Interviewer: The target is a GTP-eEF1A C-terminal domain-containing protein from a Burkholderiaceae bacterium.

Target sequence: MNKDSHLKASSELNVNIAWLDREAFNPKKKYILRQGTTETFAKLTVDSKIDLETLEDYKSSEMRMNEIGYATLKMAKPILNDDYTYINKLGALVLIDPITHQTSAALMIKG

Starting nanobody, numbered sequentially: QVQLVESGGGLVQPGRSLRLSCAASGYSGGFPLMAWYRQAPGKQRELVASITIGDSTYYADSVKGRFTISRDNGKNTVYLQMNSLKPEDTAVYYCNVFKSRYWGQGTQVTVSS

This is the structural model for those sequences.
Amino acid sequence: MNKDSHLKASSELNVNIAWLDREAFNPKKKYILRQGTTETFAKLTVDSKIDLETLEDYKSSEMRMNEIGYATLKMAKPILNDDYTYINKLGALVLIDPITHQTSAALMIKG
Amino acid sequence: QVQLVESGGGLVQPGRSLRLSCAASGYSGGFPLMAWYRQAPGKQRELVASITIGDSTYYADSVKGRFTISRDNGKNTVYLQMNSLKPEDTAVYYCNVFKSRYWGQGTQVTVSS
């Protein structure tokens, strides 16, 4: 039973992403978004990847170890205010695997 | 906003080495991708090397085996060790973070006998 208190909780961030986990991105997982000591569940959608030889974008919904791209996060609750400068000052944004607790990705909010 | 400051360029003889540094500021997290580009007079800026936060690297064919890119994530700094320099390496070298539209002044590298 979810409540109307989280109608805006699908707050959305556009991010640059680097995948660090040996396990590939699983679109059915709700990863844990962490910044400093703040955590929230987040649903990740991969929008595109970057060819590391050309630095050109290409369409893909997959993300594997050492790949870089662009993604969208939809969060269960806001972990940050709307000030992107303040968010970036709170520390690195990372995704954590909810089962293994390994760091799955490093993120940078697109400015 | 992101600010980029390149340093370490100079005039050197062919076969010598230089080490470039780029300090990136205006963002406290780690950059997923940092890269070096270069631009010779009358030419377009070209990618030289890149490195991910996971330490995966890429090098242009013209510099493979001679240049090494590295990073210090604690300082948001990227380095380019340039060995066995050739006259064709003469250019202004620029760093960039994740294909940002913001560029620094660059650092001039001139390789001449």
């Amino acid at each position: 039973m979810n409540k109307d208190s989280h109608l805006k909780a699908s707050s959305e961030l556009n991010v640059n992403i680097a995948w660090l986990d040996r396990e590939a991105f699983n679109p059915k997982k709700k990863y844990i978004l962490r910044q400093g000591t703040t955590e929230t569940f987040a649903k990740l959608t991969v929008d595109s990847k970057i060819d590391l030889e050309t630095l050109e974008d290409y369409k893909s919904s997959e993300m594997r170890m050492n790949e870089i791209g662009y993604a969208t996060l939809k969060m269960a609750k806001p972990i940050l205010n709307d000030d992107y400068t303040y968010i970036n000052k709170l520390g690195a944004l990372v995704l954590i695997d909810p089962i293994t607790h390994q760091t799955s990705a490093a993120l940078m909010i697109k400015g | 906003q992101v600010q980029l400051v390149e340093s370490g360029g100079g005039l050197v003889q062919p076969g010598r080495s230089l080490r470039l540094s780029c300090a990136a500021s205006g963002y406290s997290g780690g950059f997923p991708l940092m890269a070096w580009y270069r631009q010779a007079p009358g030419k377009q800026r070209e990618l030289v090397a890149s490195i991910t936060i996971g330490d995966s690297t890429y090098y242009a064919d013209s510099v493979k085996g001679r240049f090494t890119i590295s990073r210090d994530n604690g300082k948001n700094t990227v380095y380019l060790q340039m060995n066995s320099l050739k006259p064709e390496d003469t250019a202004v070298y620029y760093c960039n973070v994740f294909k940002s539209r913001y560029w620094g002044q660059g650092t001039q590298v001139t390789v001449s006998s």

Designer: All structures and binding effects here are computed predictions, not experimental measurements.

Interviewer: What does Y27V+I53L+F98Y do?

Designer: It is predicted to diminish binding. In the parent sequence, Y27 in CDR1 hydrogen-bonds to the target's L107 backbone, I53 in CDR2 meets target A106, and F98 in CDR3 lies against target residues including I50, I68 and Y70. The mutant cannot be placed reliably, so the cause is unclear.

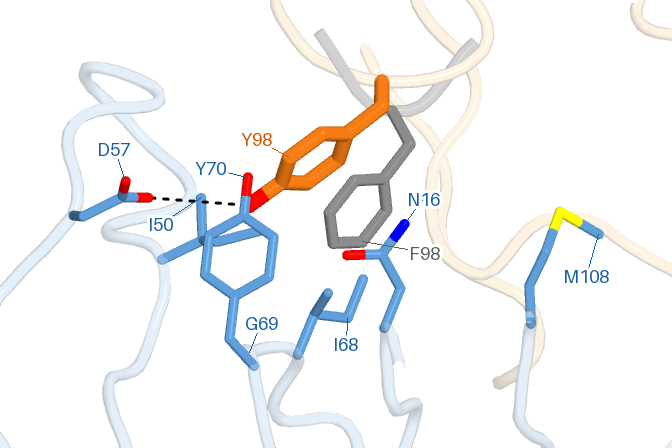
F98Y near target I50, I68 and Y70, with the old side chain gray, the new one orange and target residues blue. Here and below, any dashes link polar atoms that lie close in one sampled model; the text goes by what most predictions agree on, which may be fewer bonds.

Interviewer: And Y27V+G54S+Y58W?

Designer: This mutant is predicted to bind worse, again with an uncertain pose. Valine cannot make Y27's hydroxyl hydrogen bond, and tryptophan might disturb Y58's fit against target L52 and E53. Both mutants share Y27V, but neither isolates it.

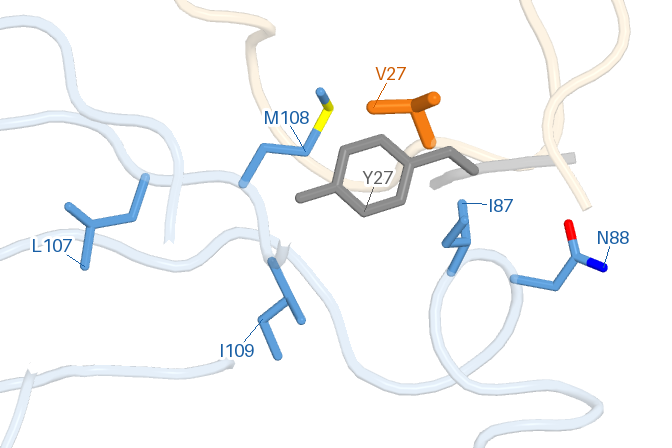
Y27V near target N88, L107 and M108.

Interviewer: What about P32L+S56K+F98L?

Designer: These edits are predicted to boost binding and enter the parent sequence. In CDR1, L32 keeps proline's contacts with target N16 and M108 and adds I17, A18 and A106. K56 still rests against target N66 but loses serine's hydrogen bond, while L98 gives up phenylalanine's broad contact and only grazes target I50. Leucine's reach over nonpolar surface at 32 may explain the gain, though the edits come together.

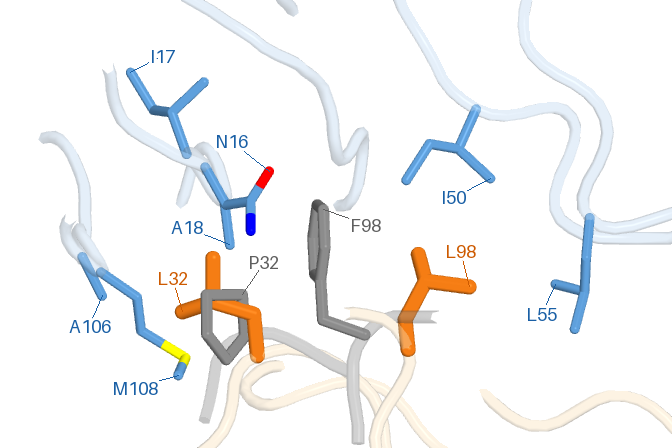
P32L and F98L with target N16, A18, I50 and M108.

Interviewer: How does S28Q fare?

Designer: Predicted binding stays about level. S28 in CDR1 hydrogen-bonds to the target's N88 backbone, whereas the longer glutamine merely brushes target I87 and N88.

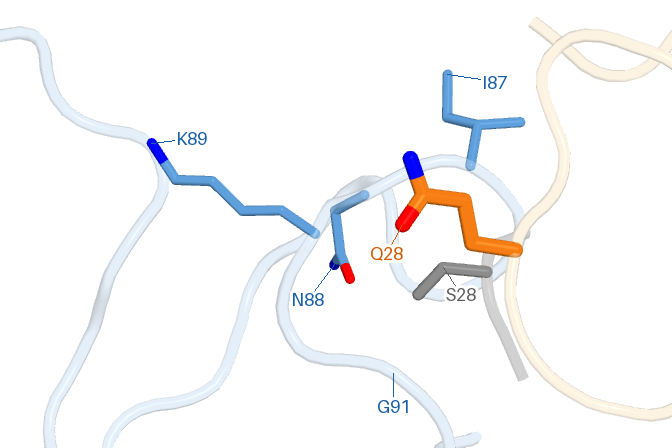
S28Q beside target I87 and N88.

Interviewer: And S28T?

Designer: Affinity is expected to hold steady. Threonine retains a hydroxyl yet also loses the bond, just skimming target K89. That bond seems to contribute little.

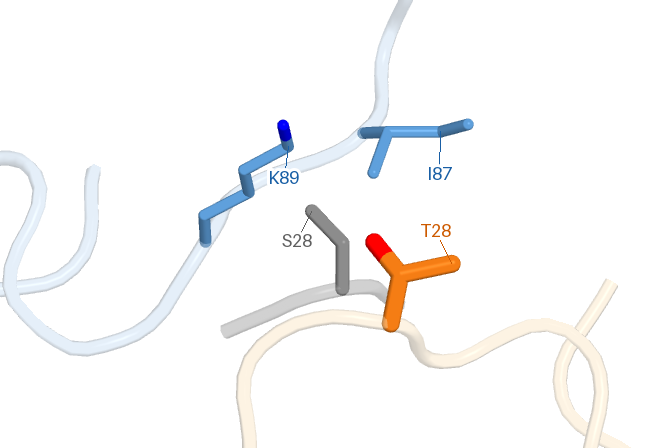
S28T near target I87 and K89, with the old binder overlaid on the new pose.

Interviewer: What happens with G29W+L33M+S50L?

Designer: The combination is expected to reduce affinity. W29 finds no stable partner. In CDR1, M33 keeps target I68 but trades L55 for N16, I17 and A18, while the binder's L50 makes only light contact. The nanobody shifts, gaining CDR3 contacts but losing Y27's with target M108 and S28's with N88. Added bulk may displace it.

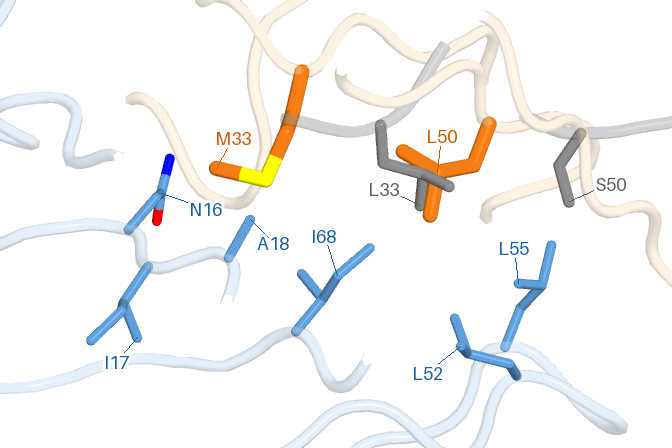
L33M and S50L with target N16, A18, L55 and I68.

Interviewer: What about G30A?

Designer: No real change in binding is predicted. Like glycine, alanine at this CDR1 position hardly reaches target M108.

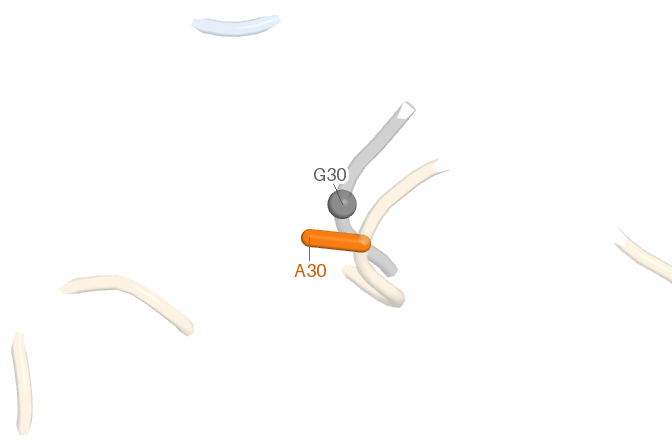
G30A, with no target residue close enough to draw.

Interviewer: And G54S by itself?

Designer: It is expected to enhance affinity and joins the parent sequence. Glycine in CDR2 only grazes target L20 and N66, while serine hydrogen-bonds to N66. That bond plausibly outweighs the loss of S28's contacts with target N88 and L33's with target I68. The second mutant also carried this edit, showing how a combination can hide a useful change.

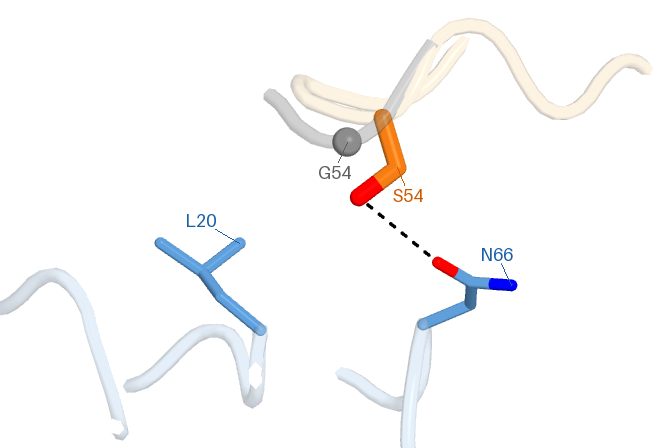
G54S beside target L20 and N66.

Interviewer: What does G29Y+S50G+Y58K give?

Designer: It is predicted to bind far worse. Y29 gains contact with target G91 and A92, but the binder's G50 loses serine's light touch on target L52 and L55. Lysine at 58 scarcely meets target L52 and E53, where the tyrosine ring rested. Losing that flat surface may be costly, although glycine could also loosen the CDR2 strand.

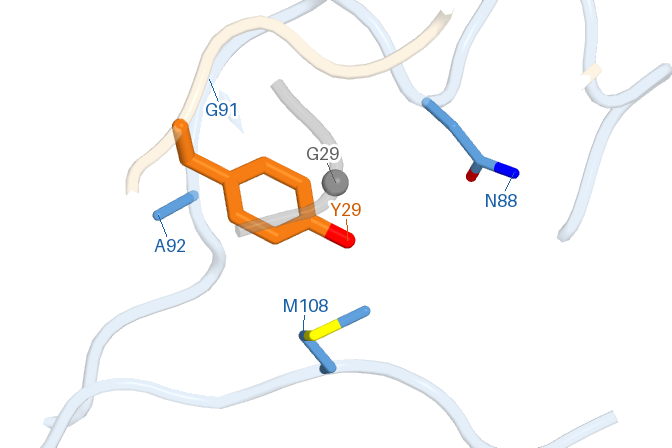
G29Y near target G91 and A92, with the old binder overlaid on the new pose.

Interviewer: How about Y27K?

Designer: Predicted affinity is essentially unchanged. Y27 has no lasting target contact in the current parent sequence, and lysine only brushes target T85, so little is lost or gained.

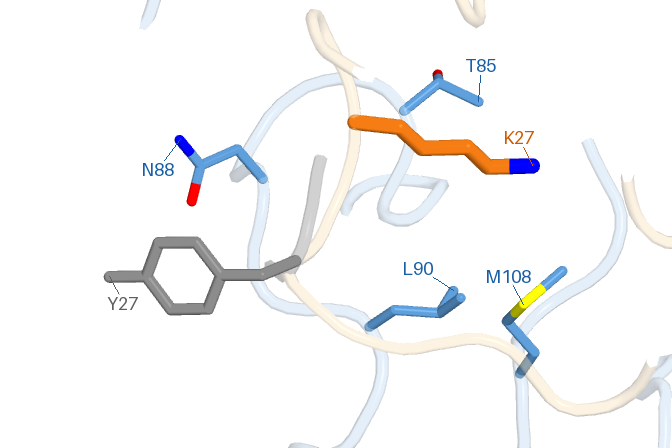
Y27K near target T85 and N88, with the old binder overlaid on the new pose.

Interviewer: And the binder's T57A?

Designer: It is predicted to bind about equally well. Neither side chain at this CDR2 position engages the target. Elsewhere, F31 and L98 settle against target M108 and L33 against target I68, without evident benefit.

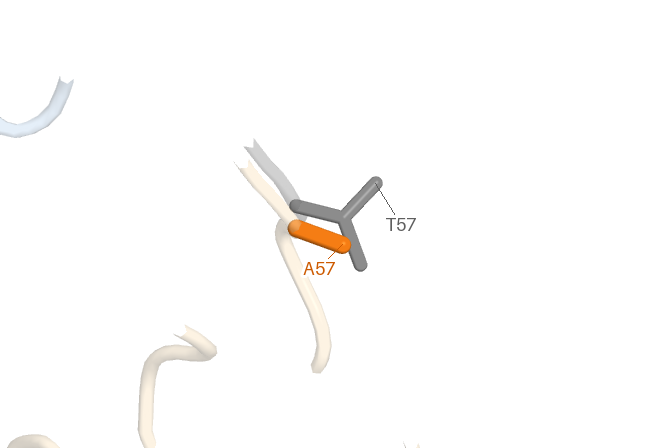
T57A, with no target residue within drawing range.

Interviewer: What comes of G30S+F31M+L32M?

Designer: Binding is expected to stay much the same. S30 remains peripheral, and M31 loses phenylalanine's faint contacts. M32 covers target N16, I17, A18 and M108 as leucine does, adding A106 and L107. A flexible nonpolar chain of similar size appears acceptable there.

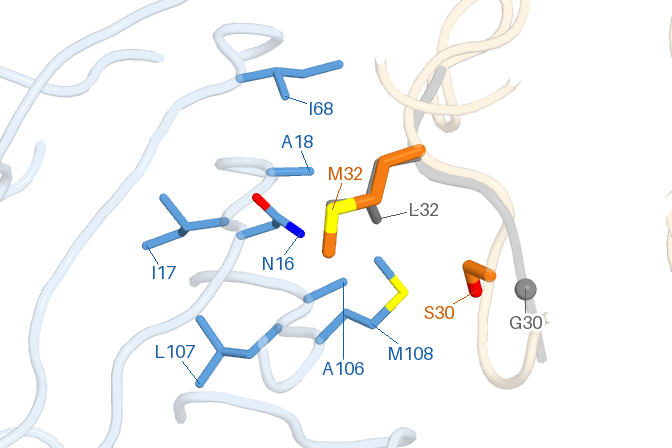
L32M and G30S with target N16, A18, A106 and M108.

Interviewer: What about I53M+S54V+L98A?

Designer: This is predicted to diminish binding sharply. M53 extends beyond target L90 to A18, L107 and M108. V54 meets target A18 and L20 but cannot make serine's hydrogen bond to N66, and A98 loses leucine's contact with target N16. L32 also leaves target I17 and M108. The new nonpolar contacts apparently cannot repay these losses.

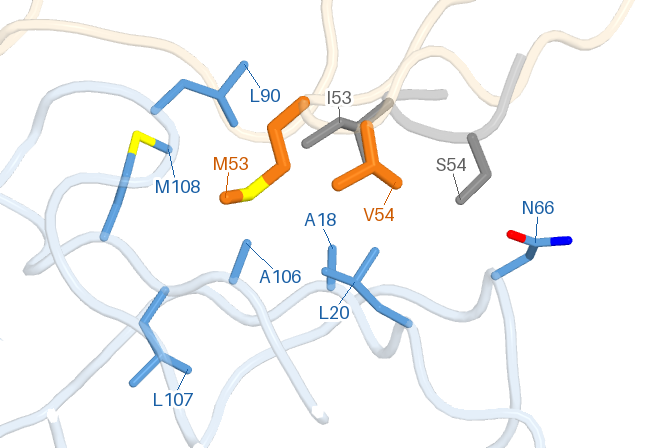
I53M and S54V with target A18, L20, N66 and L90.

Interviewer: And L32W?

Designer: Tryptophan is expected to reduce affinity greatly. It touches the same target residues as methionine, including A106 and L107 beyond leucine's current reach, so the contacts alone do not explain this. The large, rigid ring probably fits poorly where leucine or methionine can adapt.

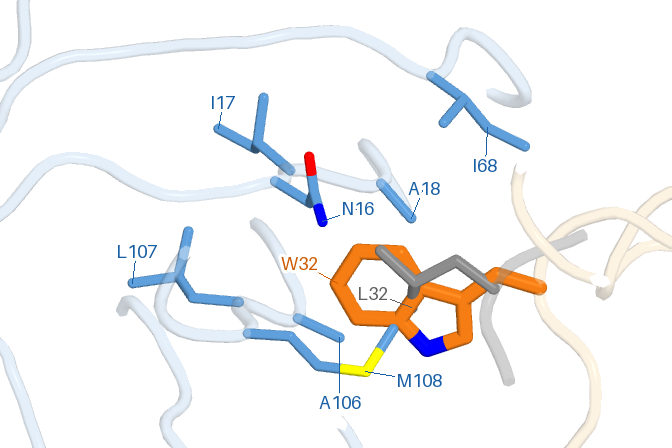
L32W against target N16, A18, A106 and M108.

Interviewer: How does F31M+I53W+K99M do?

Designer: It is predicted to bind much worse. M31 makes no stable contact, and W53 moves from target L90 to A18, L20, N66 and I68, while L32 loses target N16 and I17. In CDR3, M99 forfeits lysine's salt bridge to target D57 and its hydrogen bond to the target's L55 backbone. Either crowding or the missing charge could be responsible.

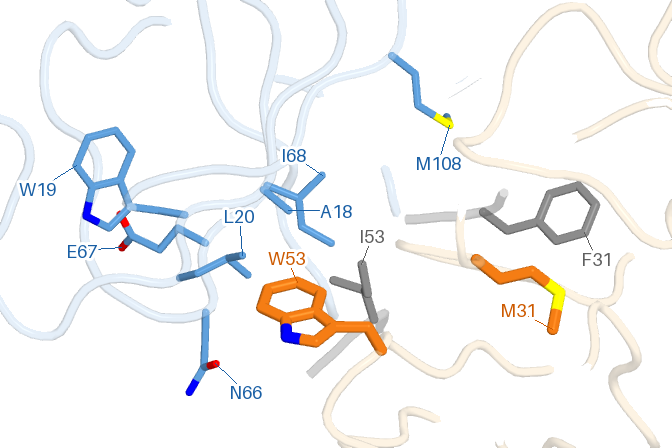
I53W and F31M with target A18, L20, N66 and M108.

Interviewer: What about G30R?

Designer: The predicted effect on binding is negligible. Even arginine only skims target M108, though F31 now rests against that residue. Position 30 seems tolerant, given the alanine and serine results too.

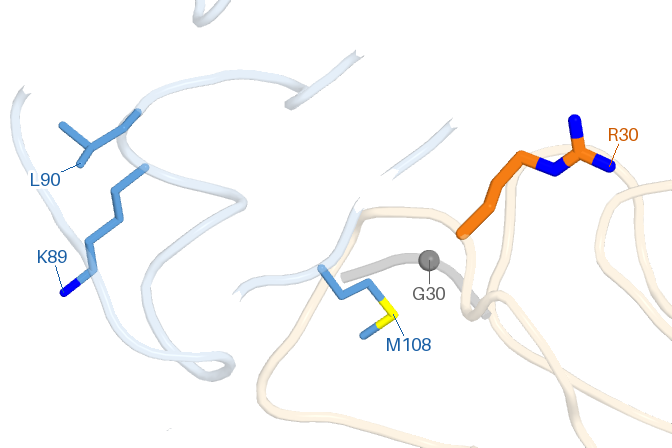
G30R near target K89, L90 and M108.

Interviewer: And Y27K+T52I+D55G?

Designer: This set is predicted to boost binding and becomes the parent sequence. In CDR2, I52 keeps threonine's contacts with target L52 and I68 and adds N66. K27 lightly touches target D83 and T85, and neither residue at binder position 55 engages the target. G29 gains a backbone hydrogen bond to target N16, while K99 lets go of target L55. Y27K alone was neutral, so the gain may come from isoleucine suiting its nonpolar neighbours, or from glycine relaxing the loop.

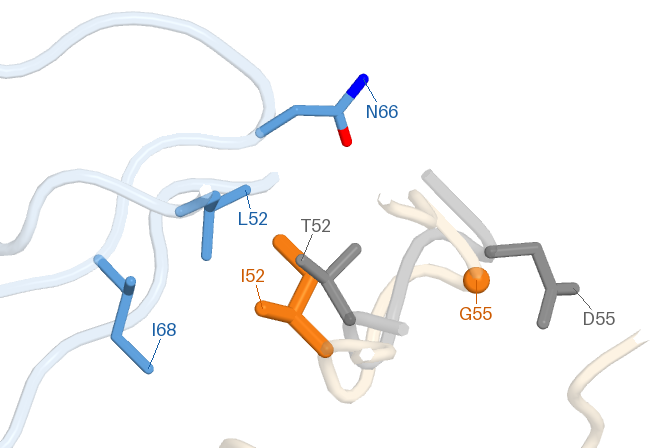
T52I and D55G with target L52, N66 and I68.

Interviewer: Which design is best overall?

Designer: That last mutant, carrying Y27K+P32L+T52I+G54S+D55G+S56K+F98L. It is predicted to bind far better than the starting nanobody, with a confidently modelled interface.

Final sequence: QVQLVESGGGLVQPGRSLRLSCAASGKSGGFLLMAWYRQAPGKQRELVASIIISGKTYYADSVKGRFTISRDNGKNTVYLQMNSLKPEDTAVYYCNVLKSRYWGQGTQVTVSS

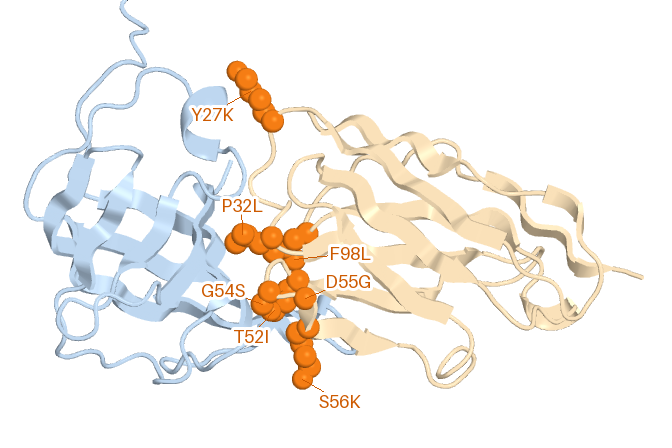
The final complex, with the target pale blue, the binder pale orange and side chains that differ from the start as orange spheres.

Interviewer: What does this target want from a binder?

Designer: The predictions favor medium-sized nonpolar side chains at the centre: leucine at binder position 32 against target I17, A106 and M108, leucine at 33 against target L55 and I68, and isoleucine at 52 against target L52 and I68. Serine at 54, hydrogen-bonded to target N66, is the clearest single gain.

They also favor keeping the binder's I53 by target L90 and A106, Y58 on target L52 and E53, L98 by target I50 and Y70, and K99 paired with target D57, although those positions change only in combinations. Binder positions 28, 30 and 57 tolerate the substitutions tried.

Avoid tryptophan at 32, and be wary of enlarging 53 or removing the hydroxyl at 54 or the charge at 99. Touching more of this target does not by itself improve predicted binding.